The binder covered a stretch of β-sheet and its adjoining loops on an N-acetyltransferase from Bacillota. This surface offered exposed aromatic side chains, several charged ones, and a strand edge with backbone groups free for hydrogen bonding.

Target sequence: MLSINDLPGYEQVPREHRDYQIDWLHPDDIEQIVALETGFFPEPLTITKLTQLIQEPHTCYIVVRDGKQVIGYIGFQYFLAAAHTISMAVHAGYRREALATVIQKTADAVAKKHGARWFTGEVRVSNEPQLRFLRGLGWHEIGRCENFFKNGEDAIVVWNWL

Starting binder, a 68-residue minibinder: MSEEEKKILEDIQIILTVIYFLIKKGLLDNSKKAELKHPGHDIEIIKEGNIIKIKIKGENTEIEIELK

Backbone model:
């Protein structure tokens, strides 16, 4: 379990929301995460799939809560020297870029403690807000996969050094 | 190990790891093509039927891998 004092983005949470809790995913969070997935993604994770993922080795889910409400999360897996994003989202009612930055930097720190030296992911070509967010964090767009998603959309392969 | 040898091993690890996660995320579900650019290497991955072809081309390196 990570201590909140070990999380590198803790001080960057907006001051009016500094009572947010950053923690590992608890099974009670699953329904809320799936609800966020459904609101943001054409191919959301299901309750069944998320339940399976959190039991896989080398898989981490980090959540941010405002009280009992999940307001953001990231799931990732690590293998050899890489970490790889499963999915991430921030609740639409919150300051998305600041909270997303805290979430990503927390995941970077956790992955680094597990030996990761870089972080990778795939972003829909239509998801310009996510591409802009990652570029702002110094991520690189290193490739493209044709028809990667079920609806036929291409993915941009993204990557950053840790 | 020399600094050059460390860089080569790091590049190989990056390439293999990115390919691994792309495969795990379904790169190979249909006749998909992926192109990756990493400093010094151009990488092309093509699935044709049940055969996966990976071409890695650098300044002095050309590797072709075929998987079933």
């Amino acid at each position: 379990m990570l201590s909140i004092n070990d999380l590198p983005g803790y001080e960057q949470v907006p001051r009016e929301h500094r009572d947010y809790q950053i923690d590992w995913l608890h099974p009670d969070d699953i329904e809320q995460i799936v609800a966020l997935e459904t609101g943001f993604f054409p191919e959301p994770l299901t309750i069944t799939k998320l339940t399976q993922l959190i039991q896989e080795p080398h898989t981490c889910y980090i959540v941010v809560r405002d009280g009992k409400q999940v307001i953001g999360y990231i799931g990732f897996q690590y293998f050899l020297a890489a970490a790889h994003t499963i999915s991430m989202a921030v609740h639409a009612g919150y300051r998305r870029e600041a909270l997303a930055t805290v979430i990503q930097k927390t995941a970077d720190a956790v992955a680094k403690k597990h030996g990761a030296r870089w972080f990778t992911g795939e972003v829909r070509v239509s998801n310009e807000p996510q591409l802009r967010f990652l570029r702002g964090l110094g991520w690189h767009e290193i490739g493209r996969c044709e028809n990667f998603f079920k609806n036929g959309e291409d993915a941009i392969v993204v990557w950053n050094w840790l | 190990m020399s600094e050059e040898e460390k860089k080569i091993l790091e590049d190989i690890q990056i390439i293999l790891t990115v390919i691994y996660f792309l495969i795990k995320k379904g790169l190979l579900d249909n006749s998909k093509k992926a192109e990756l650019k990493h400093p010094g290497h151009d990488i092309e991955i093509i699935k044709e039927g049940n055969i996966i072809k990976i071409k890695i081309k650098g300044e002095n390196t050309e590797i072709e891998i075929e998987l079933k």

The binder's first helix lay across the sheet, from the target's R117 and W118 to its H84 and F148. After a loop, the binder's first strand paired with the target's backbone at I142, R144 and E146. All structures and binding outcomes here were computed, and none was measured.

It seemed from the predictions that the Q13E+I14T+E35R variant bound less strongly than the running best, at this point the starting design. Binder Q13 had hydrogen-bonded to target R117, I14 had rested against W118, W159 and W161, and E35 had paired through its backbone with R144. The variant could not be placed reliably. Small, polar threonine may have suited the tryptophans poorly, but the changes were not separated.

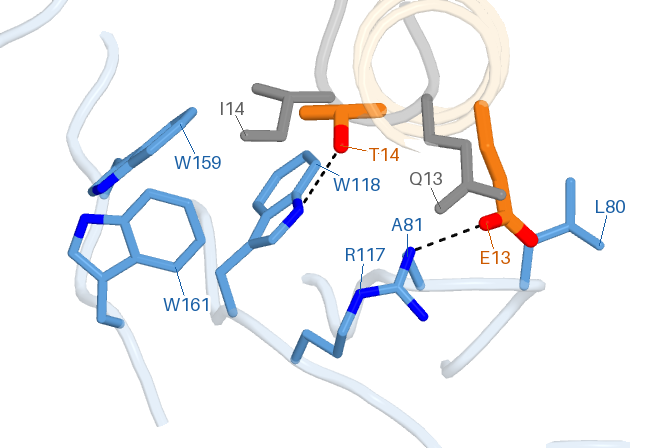
Q13E and I14T near target R117, W118, W159 and W161, with old side chains gray, new ones orange and target residues blue. Here and below, any dashes link polar atoms that lie close in one sampled model; a bond that most other predictions lack is treated as absent in the text.

K25Y seemingly had a lower predicted affinity than the running best. The binder's lysine had lain against target H84 and F148 and hydrogen-bonded to the backbone of I86. A rigid ring might not have reproduced that reach in this design, though no dependable model of the complex emerged to show it.

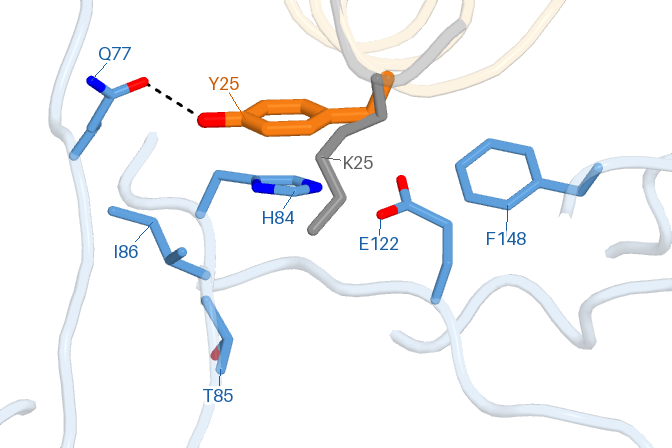
K25Y among target Q77, H84, T85, I86, E122 and F148.

I14V+K24A+E35K was predicted to be detrimental to binding. Valine shortened the binder side chain facing the target's tryptophans, and alanine removed the amine that had formed a salt bridge with target E56 and a hydrogen bond with Q77. Lysine at 35 put a positive charge near target R144. Any of these could have contributed, and the variant's position on the target was uncertain.

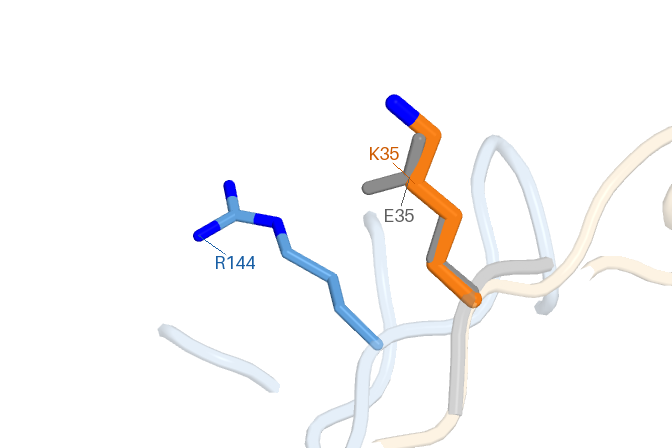
E35K beside target R144.

The K24A variant's modelled binding underperformed the running best. This change alone was enough to leave the binding mode unresolved. A methyl group could not replace the lysine's polar links to target E56 and Q77, which suggested that they helped hold the starting helix in place.

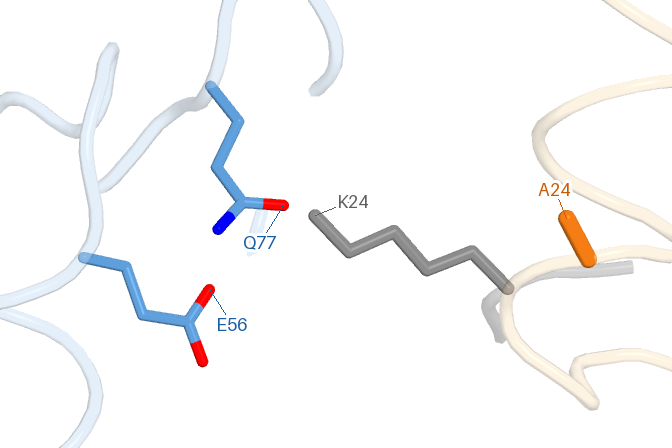
K24A near target E56 and Q77, with the variant laid onto the earlier design's pose.

E10K+L36K made the binder bind far worse in the predictions, with no trustworthy placement. Binder E10 had formed a salt bridge with target R117, and L36 had leaned on V157. The pair thus turned an attraction into a likely repulsion and brought charge to a hydrophobic contact, although the cost of each was unknown.

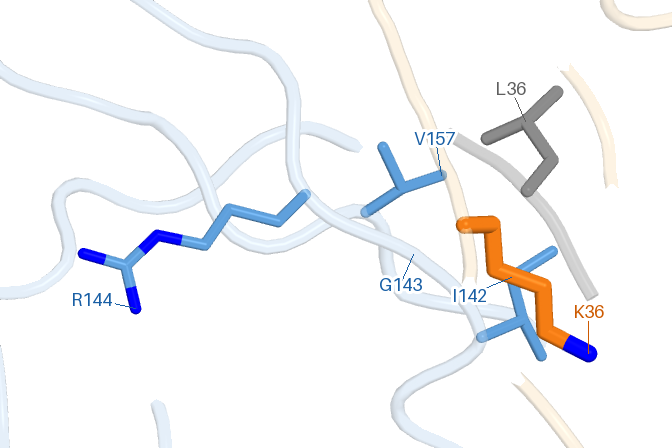
L36K near target I142, G143, R144 and V157.

L22F made predicted binding weaker. The binder's leucine had fitted among target E122, C145 and F148. Phenylalanine kept the hydrophobic character but was larger and flatter, so shape was a plausible problem. No convincing complex was available to confirm a clash.

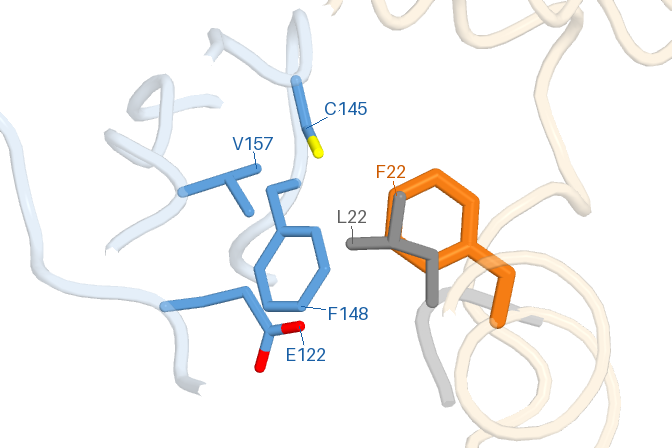
L22F among target E122, C145, F148 and V157.

The I14K+F21E+H38K variant appeared in the modelling to bind far less strongly than the running best, and its orientation was undetermined. Binder I14 had met the target's tryptophans, F21 had lain against Q77, F79 and H84, and H38 had just grazed W159. All became charged, probably making them costly to bury against these largely aromatic surfaces.

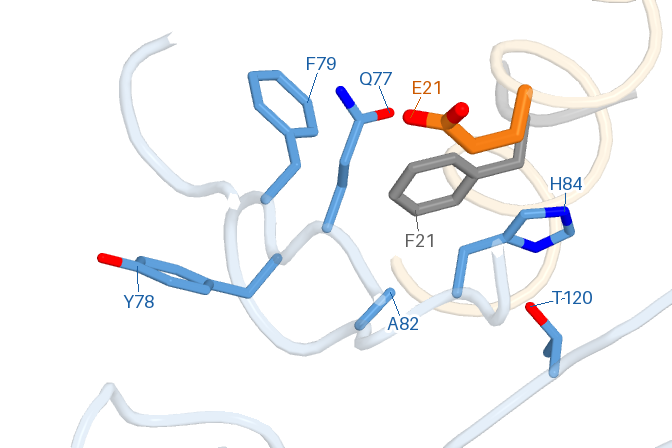
F21E near target Q77, Y78, F79, A82, H84 and T120.

For V18I+L27F, computed affinity was far higher, and this variant became the running best. Binder V18 had only brushed target T120 and V157, and the longer isoleucine also reached lightly to I142. F27 lay against target C145, as the leucine had. Elsewhere, binder T17 gained contact with L80 and a hydrogen bond to W118, while L22 lost C145 and K24 lost its links to E56 and Q77, so those links were evidently dispensable here. The larger hydrophobic side chains may have seated the helix better, but neither was tested alone.

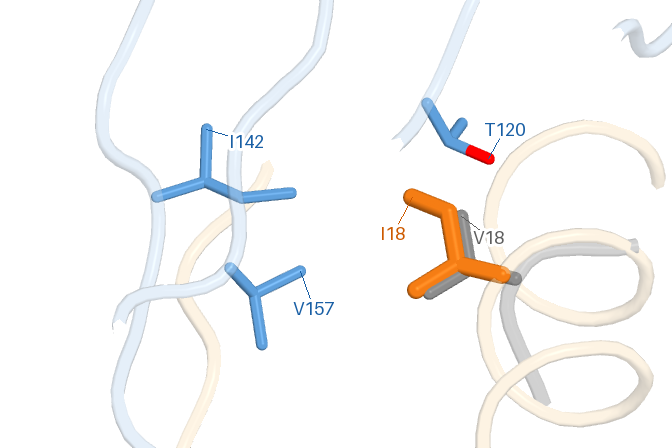
V18I near target T120, I142 and V157.

I14M+L22D+N30Q was, by prediction, highly detrimental relative to the new running best. There, binder I14 had touched target W118 and W161, L22 had touched E122 and F148, and N30 had hydrogen-bonded to the backbone of F149. The variant had no reliable fit. Aspartate beside the acidic E122 was an obvious suspect, though the other changes could also have mattered.

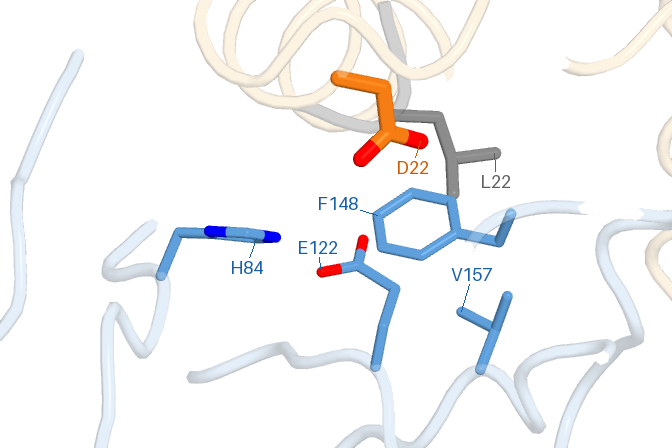
L22D among target H84, E122, F148 and V157.

The K33R variant's predicted binding roughly paralleled the running best, and the change was not kept. Arginine preserved the binder's backbone hydrogen bonding and side-chain contact with target E146 and added a salt bridge to it. Binder K24 also regained its salt bridge with E56. These additions brought no clear benefit, perhaps because exposed ion pairs compete with water.

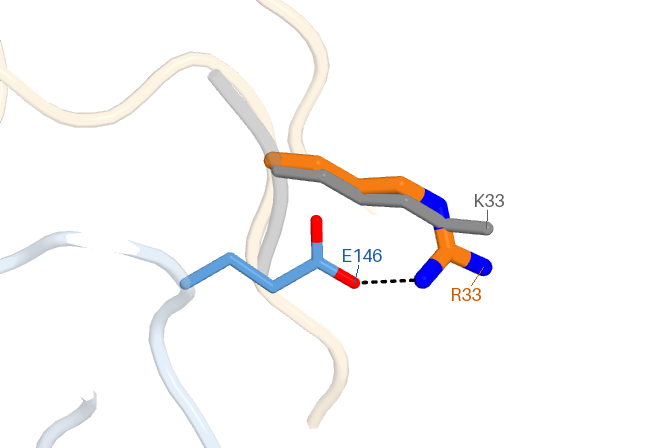
K33R beside target E146.

H38Q made the binder bind worse in the modelling. The binder's histidine had by now settled against target W159, whereas glutamine only skimmed W159 and I142. Binder Q13 and K24 gained polar links to R117 and E56, but E10 lost contact with W161 and K25 lost its hydrogen bond to the I86 backbone. The flat ring probably covered the tryptophan better than a flexible amide did.

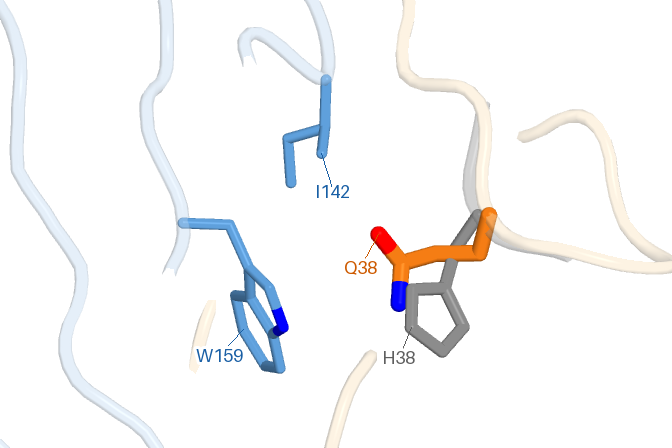
H38Q near target I142 and W159.

F21E+E35V made computed binding far weaker and left the complex poorly defined. Glutamate again replaced the binder ring lying against target Q77, F79 and H84. Valine could in principle have kept position 35's backbone pairing with R144, so suspicion fell more on F21E, though it was never tried alone.

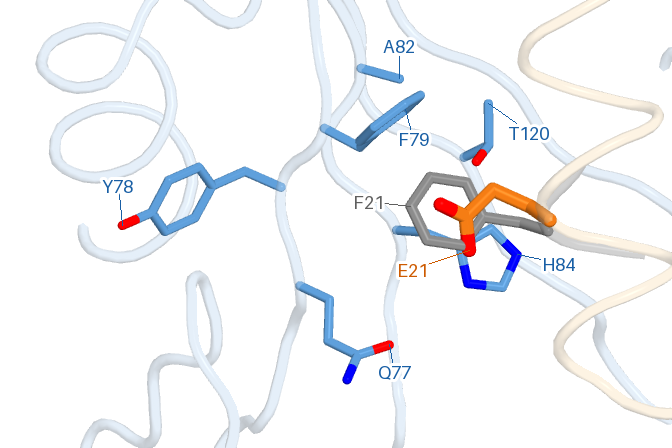
F21E beside target Q77, Y78, F79, A82, H84 and T120.

It seemed that the K33Q variant bound far less strongly in the predictions. Glutamine kept the backbone pairing with target E146 but lost the side-chain contact. Binder H38 also came away from W159, while K24 gained a salt bridge with E56 and S31 a hydrogen bond to the F148 backbone. Since arginine had been tolerated, a long, positive side chain appeared to suit this acidic neighbour, although the contacts hardly explained the size of the drop.

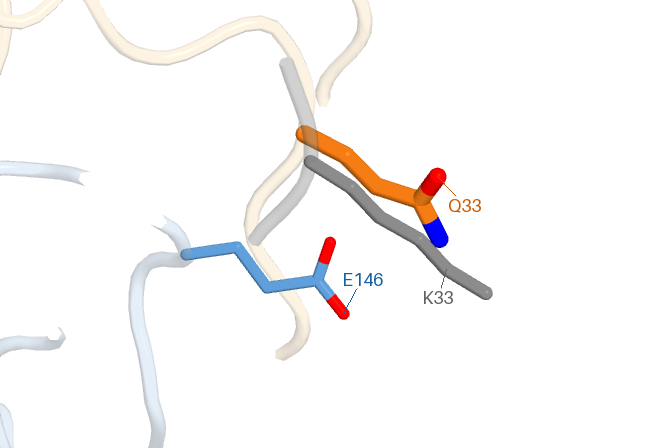
K33Q beside target E146.

With K25Y, now made on the V18I+L27F design, predicted affinity was far higher, and the variant became the running best. The lysine had touched target H84 and F148, hydrogen-bonded to the T85 and I86 backbone, and formed a salt bridge with E122. Tyrosine instead laid its ring against H84 and I86 and hydrogen-bonded to Q77. Binder L22 gained contact with C145 and V157, and K24 recovered its hydrogen bond to Q77. The same change had fared worse in the starting design, so I18, F27 or both may have positioned the helix to accommodate the ring.

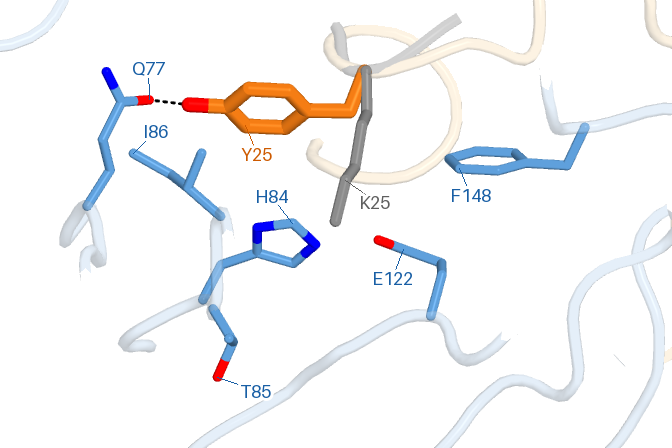
K25Y near target Q77, H84, T85, I86, E122 and F148.

Q13M+L28A+P39R was predicted to be beneficial, and all three changes were carried forward. Methionine lay against target W118 as glutamine had, offering the ring a less polar partner. Binder position 28 had no consistent target contact before or after, and R39 lightly reached W159 and W161 where proline had made no lasting contact. Binder I18 and H38 closed onto I142, and N30 hydrogen-bonded to the F148 backbone. Meanwhile E10, I18 and N30 lost contact with W161, T120 and N147, respectively. Better coverage of the hydrophobic surface may have helped, but no single change could be credited.

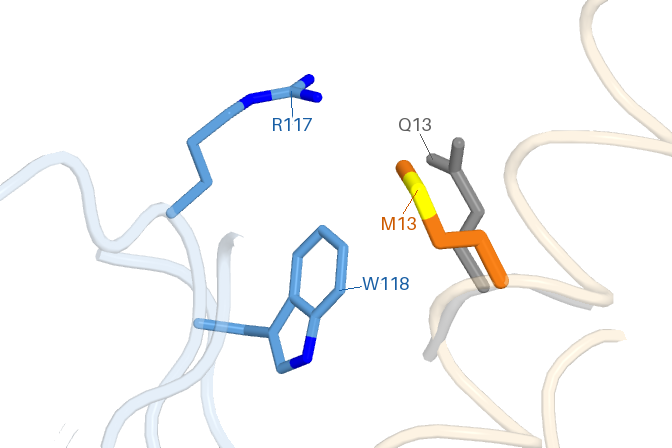
Q13M near target R117 and W118.

The A34Y variant's modelled binding fell far short of the running best. The binder's alanine had sat against target C145, between strand residues that paired with the target's backbone. The variant could not be positioned with any certainty. Tyrosine was probably too bulky to let the strands stay together.

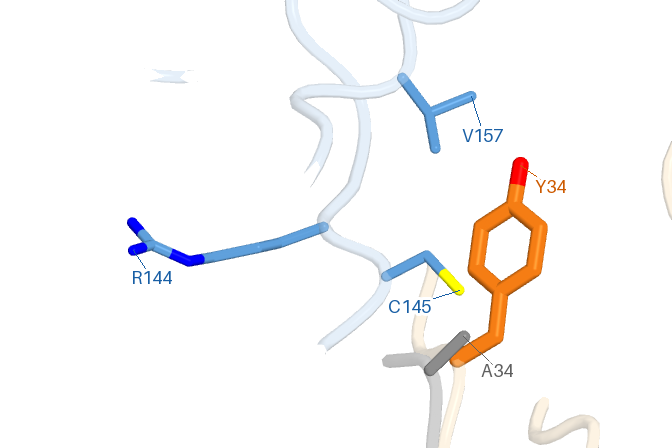
A34Y near target R144, C145 and V157.

F21Q+H38L made the binder bind worse according to the predictions. Binder F21 had spanned target Q77, F79, A82 and H84, whereas glutamine kept only H84 and added a hydrogen bond to T120. L38 retained the histidine's contacts with I142 and W159. Binder T17 lost A82 and traded its hydrogen bond to W118 for simple contact, I18 lost I142, and Y25 and R39 settled against Q77 and W161, respectively. Losing the broad phenyl ring was the likelier cause, though H38L may have contributed.

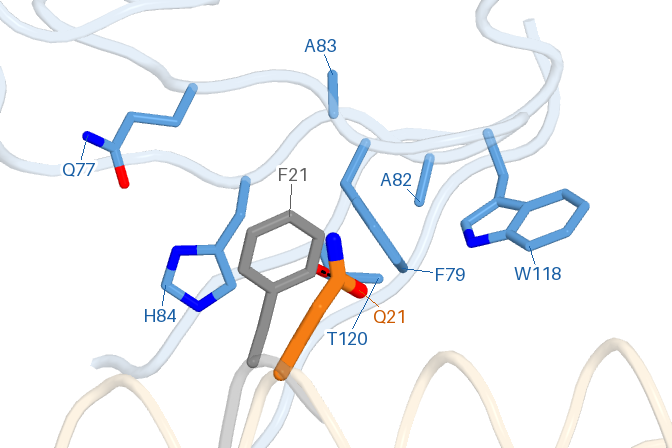
F21Q among target Q77, F79, A82, A83, H84, W118 and T120.

The best design overall carried Q13M+V18I+K25Y+L27F+L28A+P39R. It was predicted to bind far better than the starting design, with a confidently modelled interface.

Final binder sequence: MSEEEKKILEDIMIILTIIYFLIKYGFADNSKKAELKHRGHDIEIIKEGNIIKIKIKGENTEIEIELK

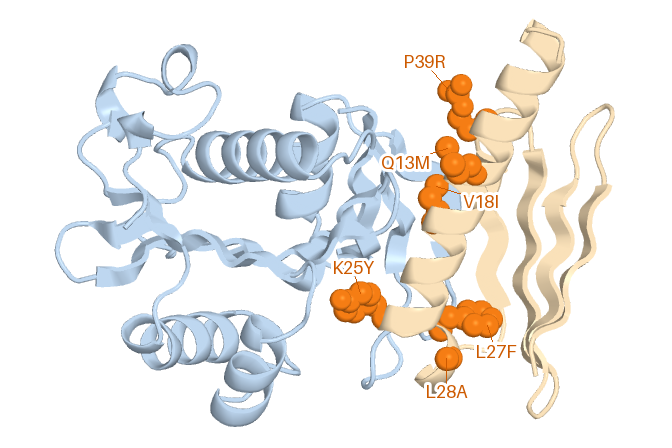
The whole final complex, with the target pale blue, the binder pale orange and side chains that differ from the start as orange spheres.

For this target, the predictions favored a largely hydrophobic helix face beside a closely paired strand. On the binder's helix, M13 and I14 covered the target's tryptophans, I18 reached I142 and W159, and F21 spread over Q77, F79, A82 and H84. Leucine was preferred to phenylalanine at 22. Tyrosine at 25 supplied both a ring and a hydrogen bond, but was favored only once I18 and the loop's F27 were present. At the margins, acidic E10 faced target R117, and K24 could bond to Q77.

Along the binder's strand, the predictions favored backbone pairing at 33, 35 and 37, with lysine or arginine at 33 beside target E146. They also favored a small residue at 34, a hydrophobic one at 36, and histidine over glutamine at 38. Changes to avoid were bulk at 34, glutamine at 33 and, on the evidence of combined changes only, a positive charge at 10, loss of the ring at 21, or charge at the hydrophobic positions 14, 21, 22 and 36.